Client: This site mixes acidic side chains with methionines and tyrosines, so a binder faces both charges that prefer water and greasy surfaces that avoid it. The protein is a HicB family antitoxin, and my binder is a nanobody.

Target: MRYVYPAVFTPEENGQFTVNFPDLESCYTCGDDLVDALYMAEDVLAMTLVSYENNSTPIPTPSKKLSLEDGEFQNFIVCDTDSYRKQNIFIH

Starting nanobody: QVQLVESGGGVVQPGRSLRLSCAASGFIISAYTIGWYRQAPGKQRELVARIYGATSYINYADSVKGRFTISRDNSKNTMYLQMNSLKPEDTAVYYCAARPVNPERRGEDYWGQGTQVTVSS

Consultant: All the structures and binding effects we discuss are computed, and none is measured. Numbering runs sequentially along each chain, not by an antibody scheme. Each variant is built on the best design so far, the template.

Client: Binder Ala31 grazes target Asn88, and binder Arg106 rests on target Cys30. Is binding worse or better with A31F+R106P?

Consultant: Better, as predicted, so this becomes the template. Phe31 lies against target Met47 and Phe90, while Pro106 has no lasting contact. Added nonpolar burial or a stiffer CDR3 loop could be responsible.

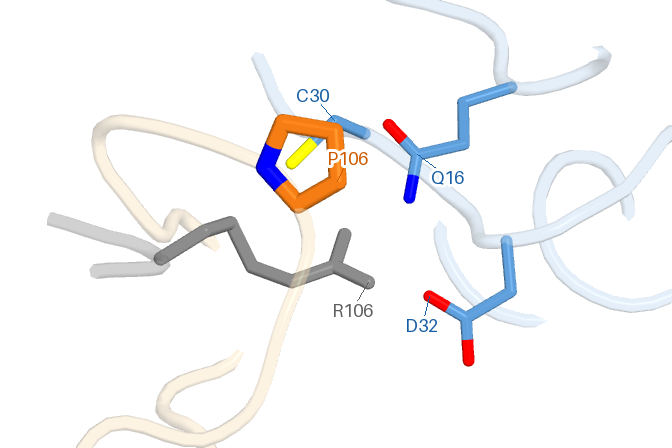
R106P near target Gln16, Cys30 and Asp32, with the old binder overlaid on the new pose (old side chain gray, new orange, target blue). Each close-up shows one of several predicted models, with close polar atoms joined by dashes; only those that persist from model to model count as bonds in the text.

Client: I'm deciding whether to order F31L+Y57R. Binder Phe31 has those contacts, and binder Tyr57 leans on target Tyr39. Does it bind better or worse?

Consultant: Neither, it's predicted to be about the same, so the template stays. Leu31 meets target Asn88, while Arg57 keeps target Tyr39 and pairs with Glu42. The new salt bridge may offset lost nonpolar contact.

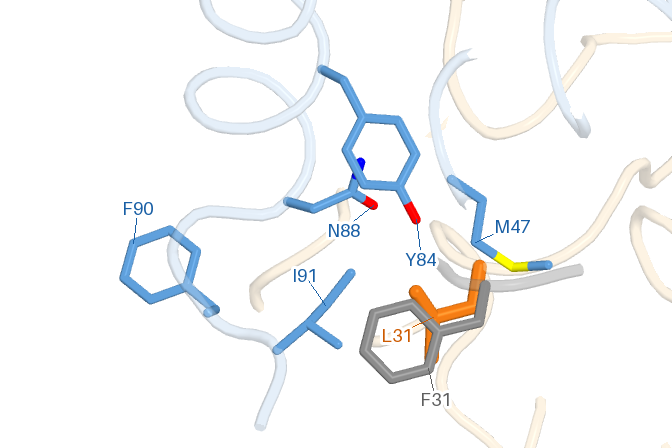
F31L near target Met47, Asn88 and Phe90.

Client: Binder Arg99 forms salt bridges with target Asp32 and Asp36 and touches Met40. Binder Asn102 touches target Tyr28 and Val44. Which way does affinity move with R99K+N102M?

Consultant: Nowhere; predicted affinity stays put, as does the template. Lys99 keeps arginine's contacts, and Met102 keeps target Val44. Either positive side chain seems to serve at 99.

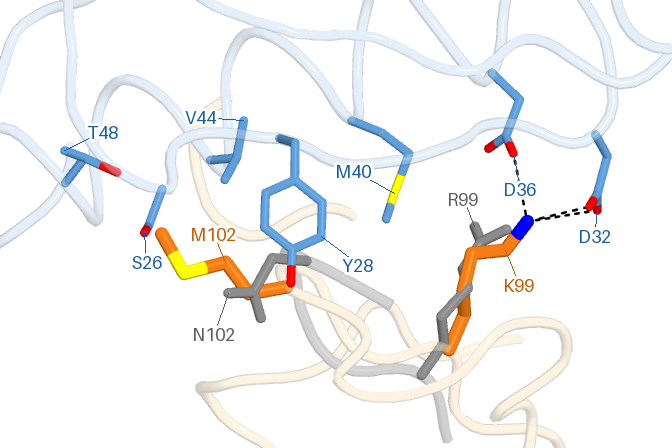
R99K+N102M near target Tyr28, Asp32, Asp36 and Val44.

Client: Binder Tyr52 hydrogen-bonds to target Asp36 and lies against Tyr39 and Met40. Binder Val101 bonds through its backbone to target Thr29 and touches Asp43, Val44 and Met47. Should Y52L+V101D bind worse than the template?

Consultant: Yes, far worse in the prediction, with no reliable placement on the target. Losing tyrosine's bond and bringing a negative charge beside target Asp43 could both hurt.

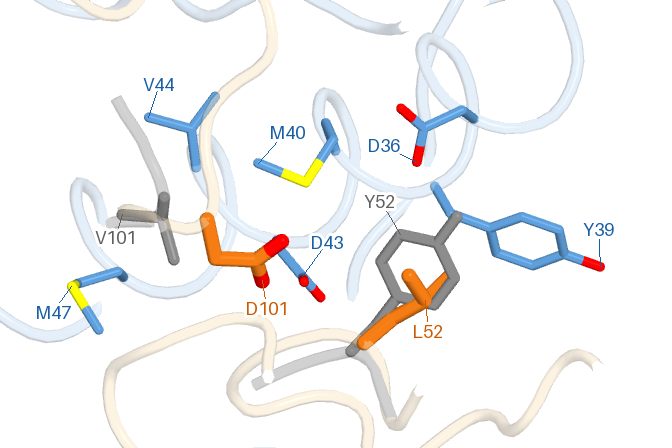
Y52L+V101D overlaid on the earlier pose, near target Asp36, Met40 and Asp43.

Client: Binder Ala54 has a backbone bond to target Asp43 and touches Tyr84; binder Asn102 still meets target Tyr28 and Val44. Is binding worse or better with A54I+N102Q?

Consultant: Predicted binding is better, and both mutations carry forward. Ile54 keeps the bond and reaches target Met47. Gln102 hydrogen-bonds to the target backbone at Ser26 and Tyr28 and also gains Met47. The extra reach of either may help.

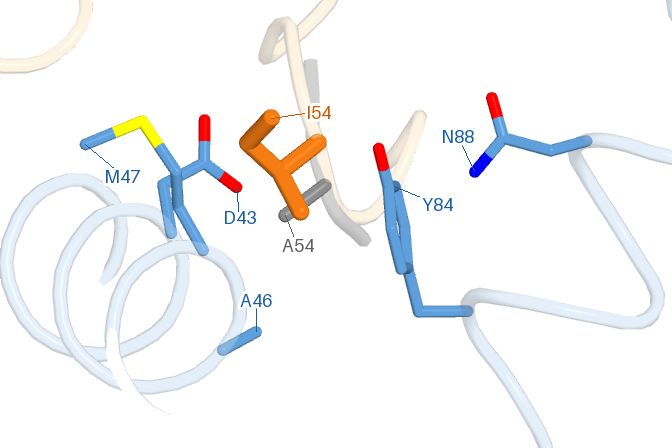
A54I near target Asp43, Met47 and Tyr84.

Client: I'm considering Y52K+R99Y. Binder Tyr52 and Arg99 both engage target Asp36 and Met40. Does it bind better or worse?

Consultant: Worse; expected binding drops sharply, and no convincing complex emerges. Tyrosine probably cannot replace the charge at 99, nor lysine the ring at 52.

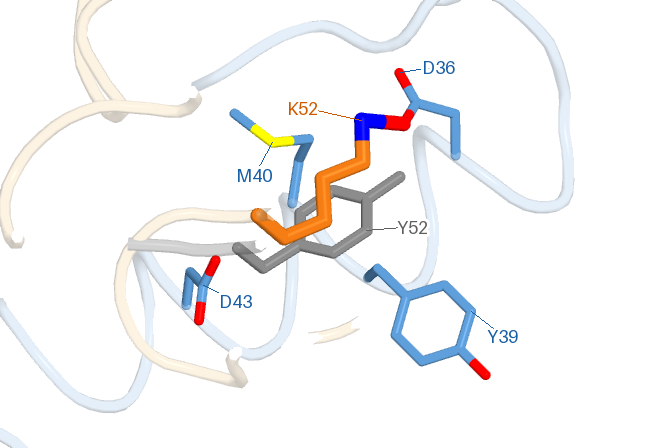
Y52K near target Asp36, Tyr39 and Met40.

Client: Binder Ile54 touches target Asp43 and Met47, and binder Gln102 bonds to the target backbone. Where does affinity go with I54V+Q102N?

Consultant: Downward, by prediction. Val54 adds target Ala46, Tyr84 and Ile89, but Asn102 loses the bond to target Ser26. The shorter amide may reach less well, and extra contacts need not compensate.

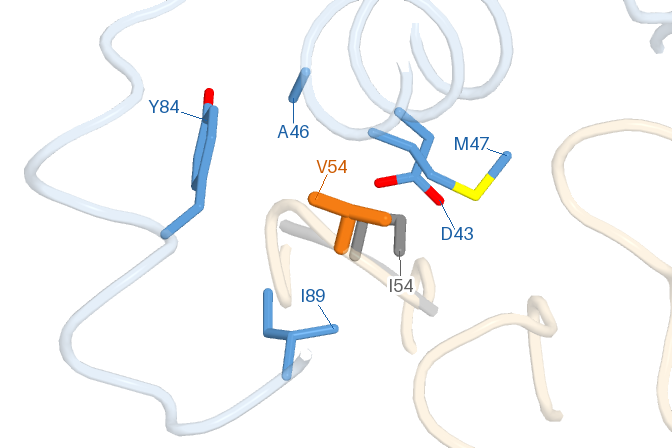
I54V near target Asp43, Ala46, Met47 and Tyr84.

Client: Binder Tyr57 touches and hydrogen-bonds to target Tyr39, and binder Pro103 sits on target Thr29 and Cys30. Should Y57R+P103V bind worse?

Consultant: No, it's expected to match the template, which stays. Val103 keeps proline's partners, and Arg57 again pairs with target Glu42, while binder Gln102 loses its bond to target Tyr28. Gains and losses may cancel.

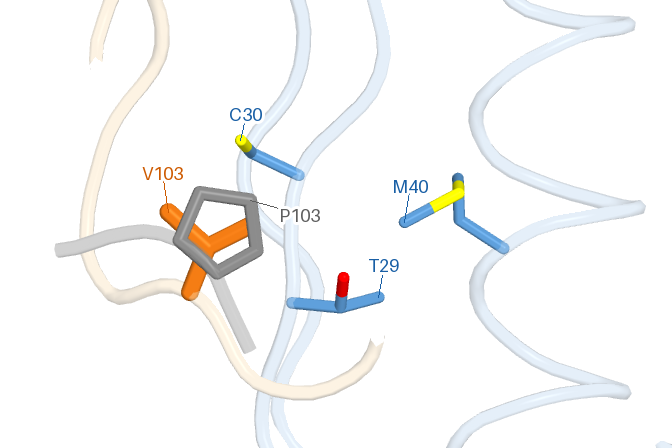
P103V near target Thr29, Cys30 and Met40.

Client: Is binding worse or better with Y57I+G107E? Binder Tyr57 bonds to target Tyr39, and binder Gly107 only brushes target Gln16.

Consultant: Worse, as modelled. Ile57 touches target Tyr39 without the hydrogen bond, and Glu107 gains nothing. The lost bond or added negative charge near an acidic target could explain it.

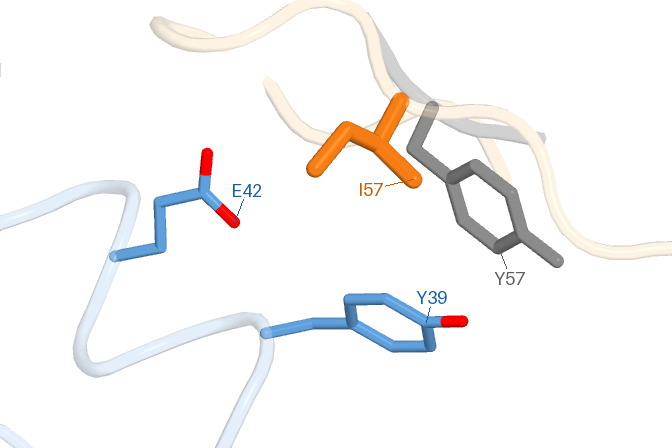
Y57I near target Tyr39 and Glu42.

Client: Binder Gly53 bonds through its backbone to target Asp43, and binder Ser56 skims target Gln87. If I order G53A+S56G, should it bind better or worse?

Consultant: Better; predicted binding improves, making this the template. Ala53 keeps the bond, and Gly56 has no regular partner. The contacts don't explain the gain, though moving the glycine might ease CDR2 into its bound shape.

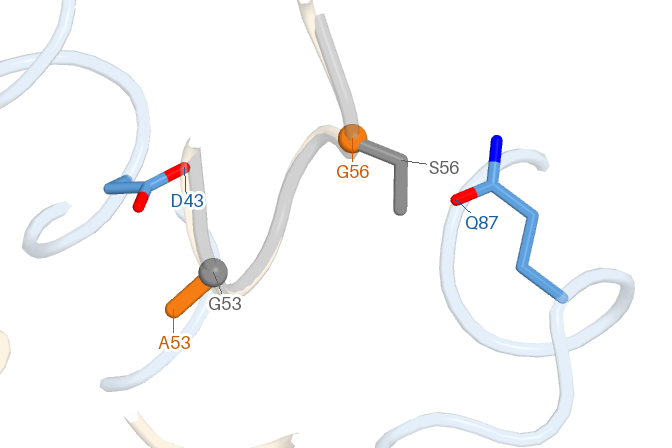
G53A+S56G near target Asp43 and Gln87.

Client: Binder Tyr52 holds target Asp36, and binder Val101 nestles against target Val44 and Met47. Which direction does affinity move with Y52K+V101M?

Consultant: Steeply downward in the prediction, leaving no trustworthy pose. Losing the ring may be enough, but the longer methionine could also crowd the target helix.

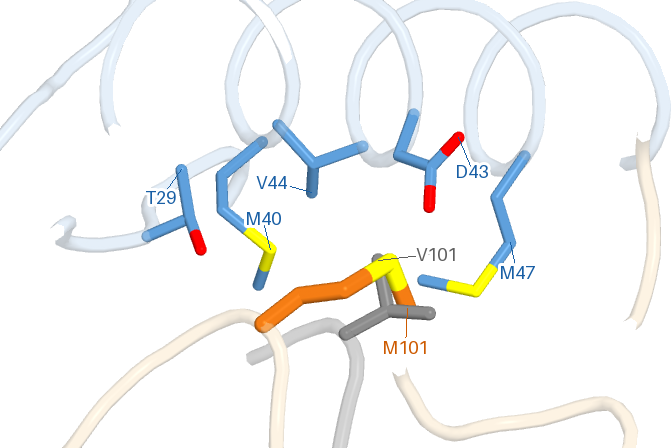
V101M overlaid on the earlier pose, near target Thr29, Val44 and Met47.

Client: Binder Ala53 bonds to target Asp43, and binder Arg99 bridges target Asp32 and Asp36. Should A53R+R99Q bind worse than the template?

Consultant: Yes, it's computed to be worse. Arg53 keeps the backbone bond, but Gln99 only grazes target Cys30 and Met40, and binder Arg50 loses its bridge to target Asp32. Weaker charge pairing is the likely cost.

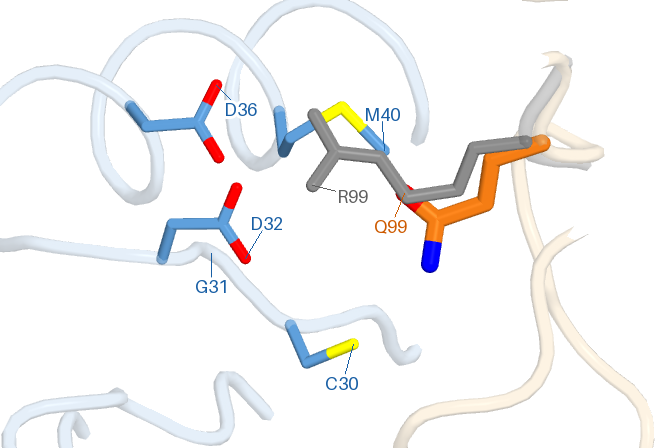
R99Q near target Asp32, Asp36 and Met40.

Client: Binder Ile58 has no persistent target contact, while binder Gln102 bonds to target Ser26 and Tyr28. Is binding worse or better with I58T+Q102N?

Consultant: Far worse by prediction, with no dependable arrangement. Shortening residue 102 again accompanies a loss, but the change at 58 might also unsettle CDR2.

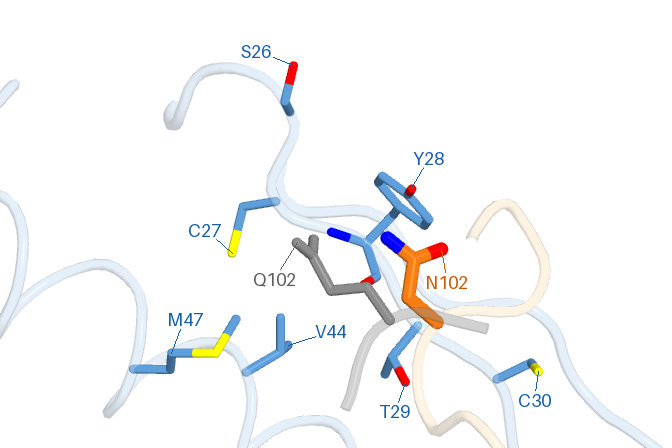
Q102N overlaid on the earlier pose, near target Ser26, Tyr28 and Val44.

Client: I'm weighing Y52A+R99Y, which replaces binder side chains that engage target Asp36 and Met40. Better or worse?

Consultant: Worse; modelled binding falls a long way. Ala52 touches only target Asp43, and Tyr99 finds no stable partner. Binder Tyr57 picks up target Asp36, apparently too little to replace the ring and salt bridges.

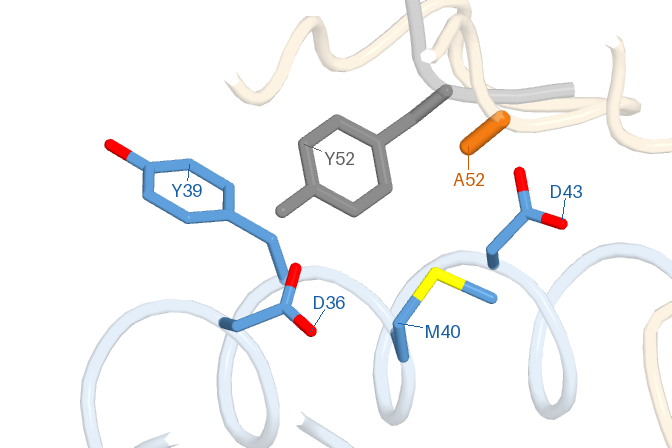
Y52A near target Asp36, Tyr39, Met40 and Asp43.

Client: Binder Phe31 now just brushes target Ile89, and binder Arg99 pairs with target Asp32 and Asp36. Which way does affinity move with F31L+R99Q?

Consultant: Far downward, as predicted, and the pose is uncertain. Leucine at 31 is tolerated in F31L+Y57R, so I suspect the lost charge, though the mutations aren't separated.

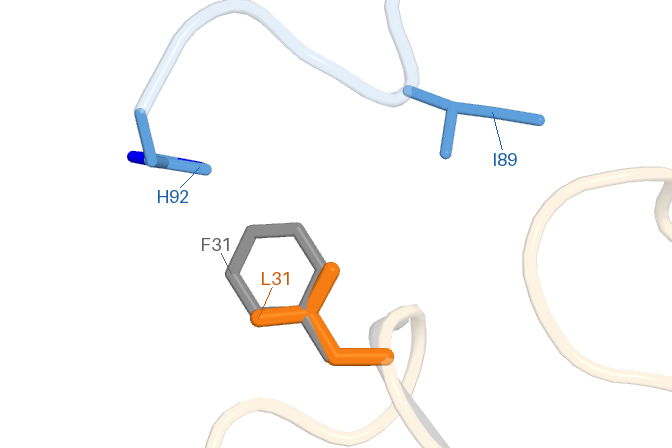
F31L overlaid on the earlier pose, near target Ile89 and His92.

Client: Should R99H+Q102V bind worse? Binder Arg99 makes those salt bridges, and binder Gln102 bonds to target Ser26 and Tyr28.

Consultant: Yes, it's expected to be far worse. His99 makes no sustained contact, and Val102 touches target Tyr28 and Met47 without hydrogen bonds. Histidine is mostly neutral and valine has no amide, so both polar anchors probably suffer.

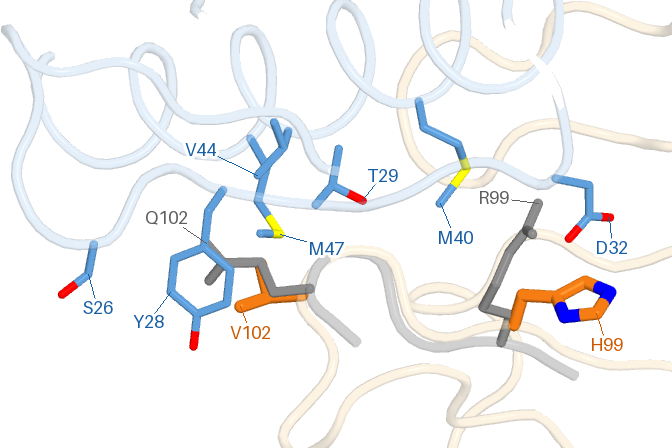
R99H+Q102V near target Ser26, Tyr28, Asp32 and Met47.

Client: Binder Thr33 touches target Met40, and binder Tyr52 hydrogen-bonds to target Asp36. Is binding worse or better with T33A+Y52F?

Consultant: Worse, in the prediction. Ala33 and Phe52 keep their packing partners, but the bond to target Asp36 disappears. That suggests tyrosine's hydroxyl matters, although trimming residue 33 may contribute.

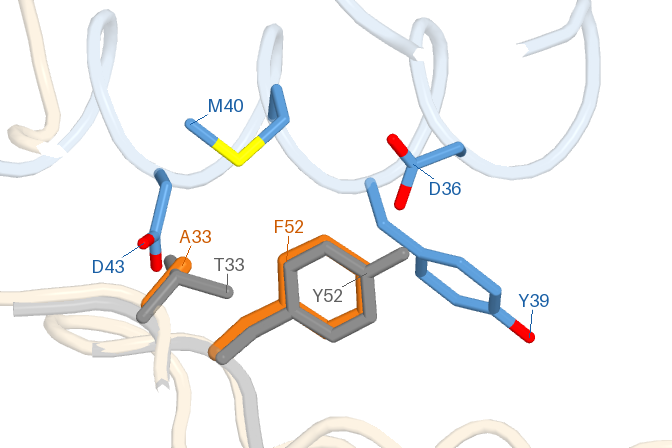
T33A+Y52F near target Asp36, Tyr39 and Met40.

Client: Binder Thr55 hydrogen-bonds to target Asp43 and touches Glu42 and Tyr84; binder Tyr52 covers target Asp36, Tyr39 and Met40. Would Y52R+T55K bind better or worse?

Consultant: Worse; predicted binding drops heavily, with no clear docking position. Positive charge, even beside acids, seems a poor substitute for side chains that fit.

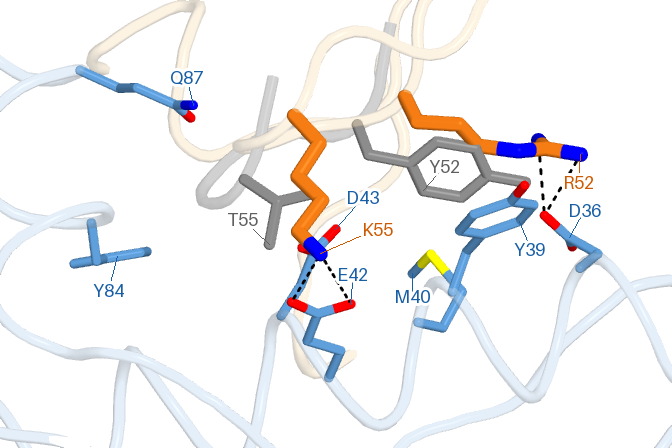
Y52R+T55K near target Asp36, Glu42 and Asp43.

Client: Binder Ala53 has its backbone bond to target Asp43, and binder Pro106 now rests on target Gln16, Thr18 and Cys30. Where does affinity go with A53W+P106Y?

Consultant: Sharply downward, as computed. Trp53 adds a bond to target Asn88, and Tyr106 bonds to target Gln16 and Phe17. However, binder Thr55 loses target Tyr84, and binder Gln102 loses its bond to target Tyr28. The bulky rings may displace the loops.

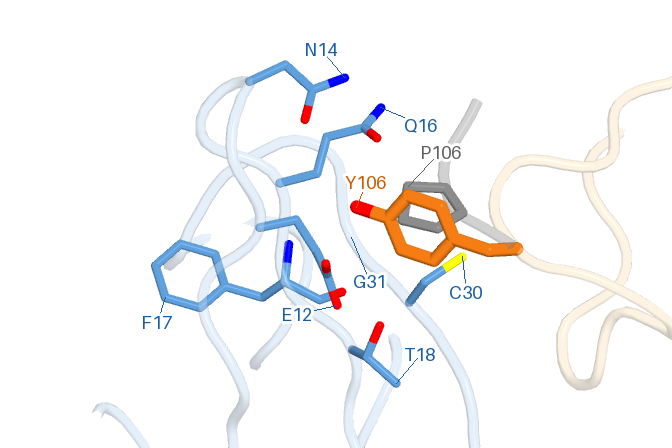
P106Y near target Glu12, Gln16, Phe17 and Thr18.

Client: Which design comes out best overall?

Consultant: The template carrying A31F+G53A+A54I+S56G+N102Q+R106P. It is predicted to bind far better than the start, with a confidently modelled interface.

Its sequence: QVQLVESGGGVVQPGRSLRLSCAASGFIISFYTIGWYRQAPGKQRELVARIYAITGYINYADSVKGRFTISRDNSKNTMYLQMNSLKPEDTAVYYCAARPVQPERPGEDYWGQGTQVTVSS

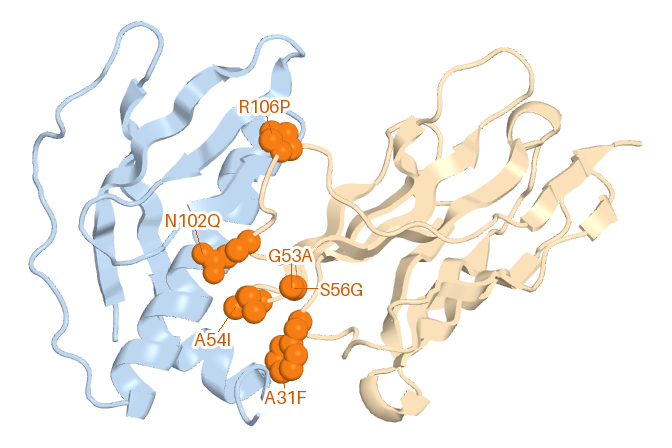
The final complex, with the target pale blue, the binder pale orange and side chains that differ from the start as orange spheres.

Client: What does this target want from a binder?

Consultant: The predictions favor positive charge facing target Asp32 and Asp36, supplied by binder Arg50 and Arg99, with lysine apparently acceptable at 99. They favor tyrosine at binder position 52, its ring on target Tyr39 and Met40 and its hydroxyl on Asp36. Binder residues 53 to 55 hold target Asp43 through backbone bonds, joined by Thr55's hydroxyl.

Nonpolar binder Ile54 and Val101 cover the patch around target Met47, and binder Gln102 has the length to bond to the target backbone at Ser26 and Tyr28. Since the mutations come in pairs, these individual roles are inferences.

The predictions argue against replacing binder Tyr52, neutralizing 99, shortening 102, adding acids at 101 or 107, or putting large rings at 53 and 106 together. They favor well-placed charge and hydrogen bonds over simply touching more of the target.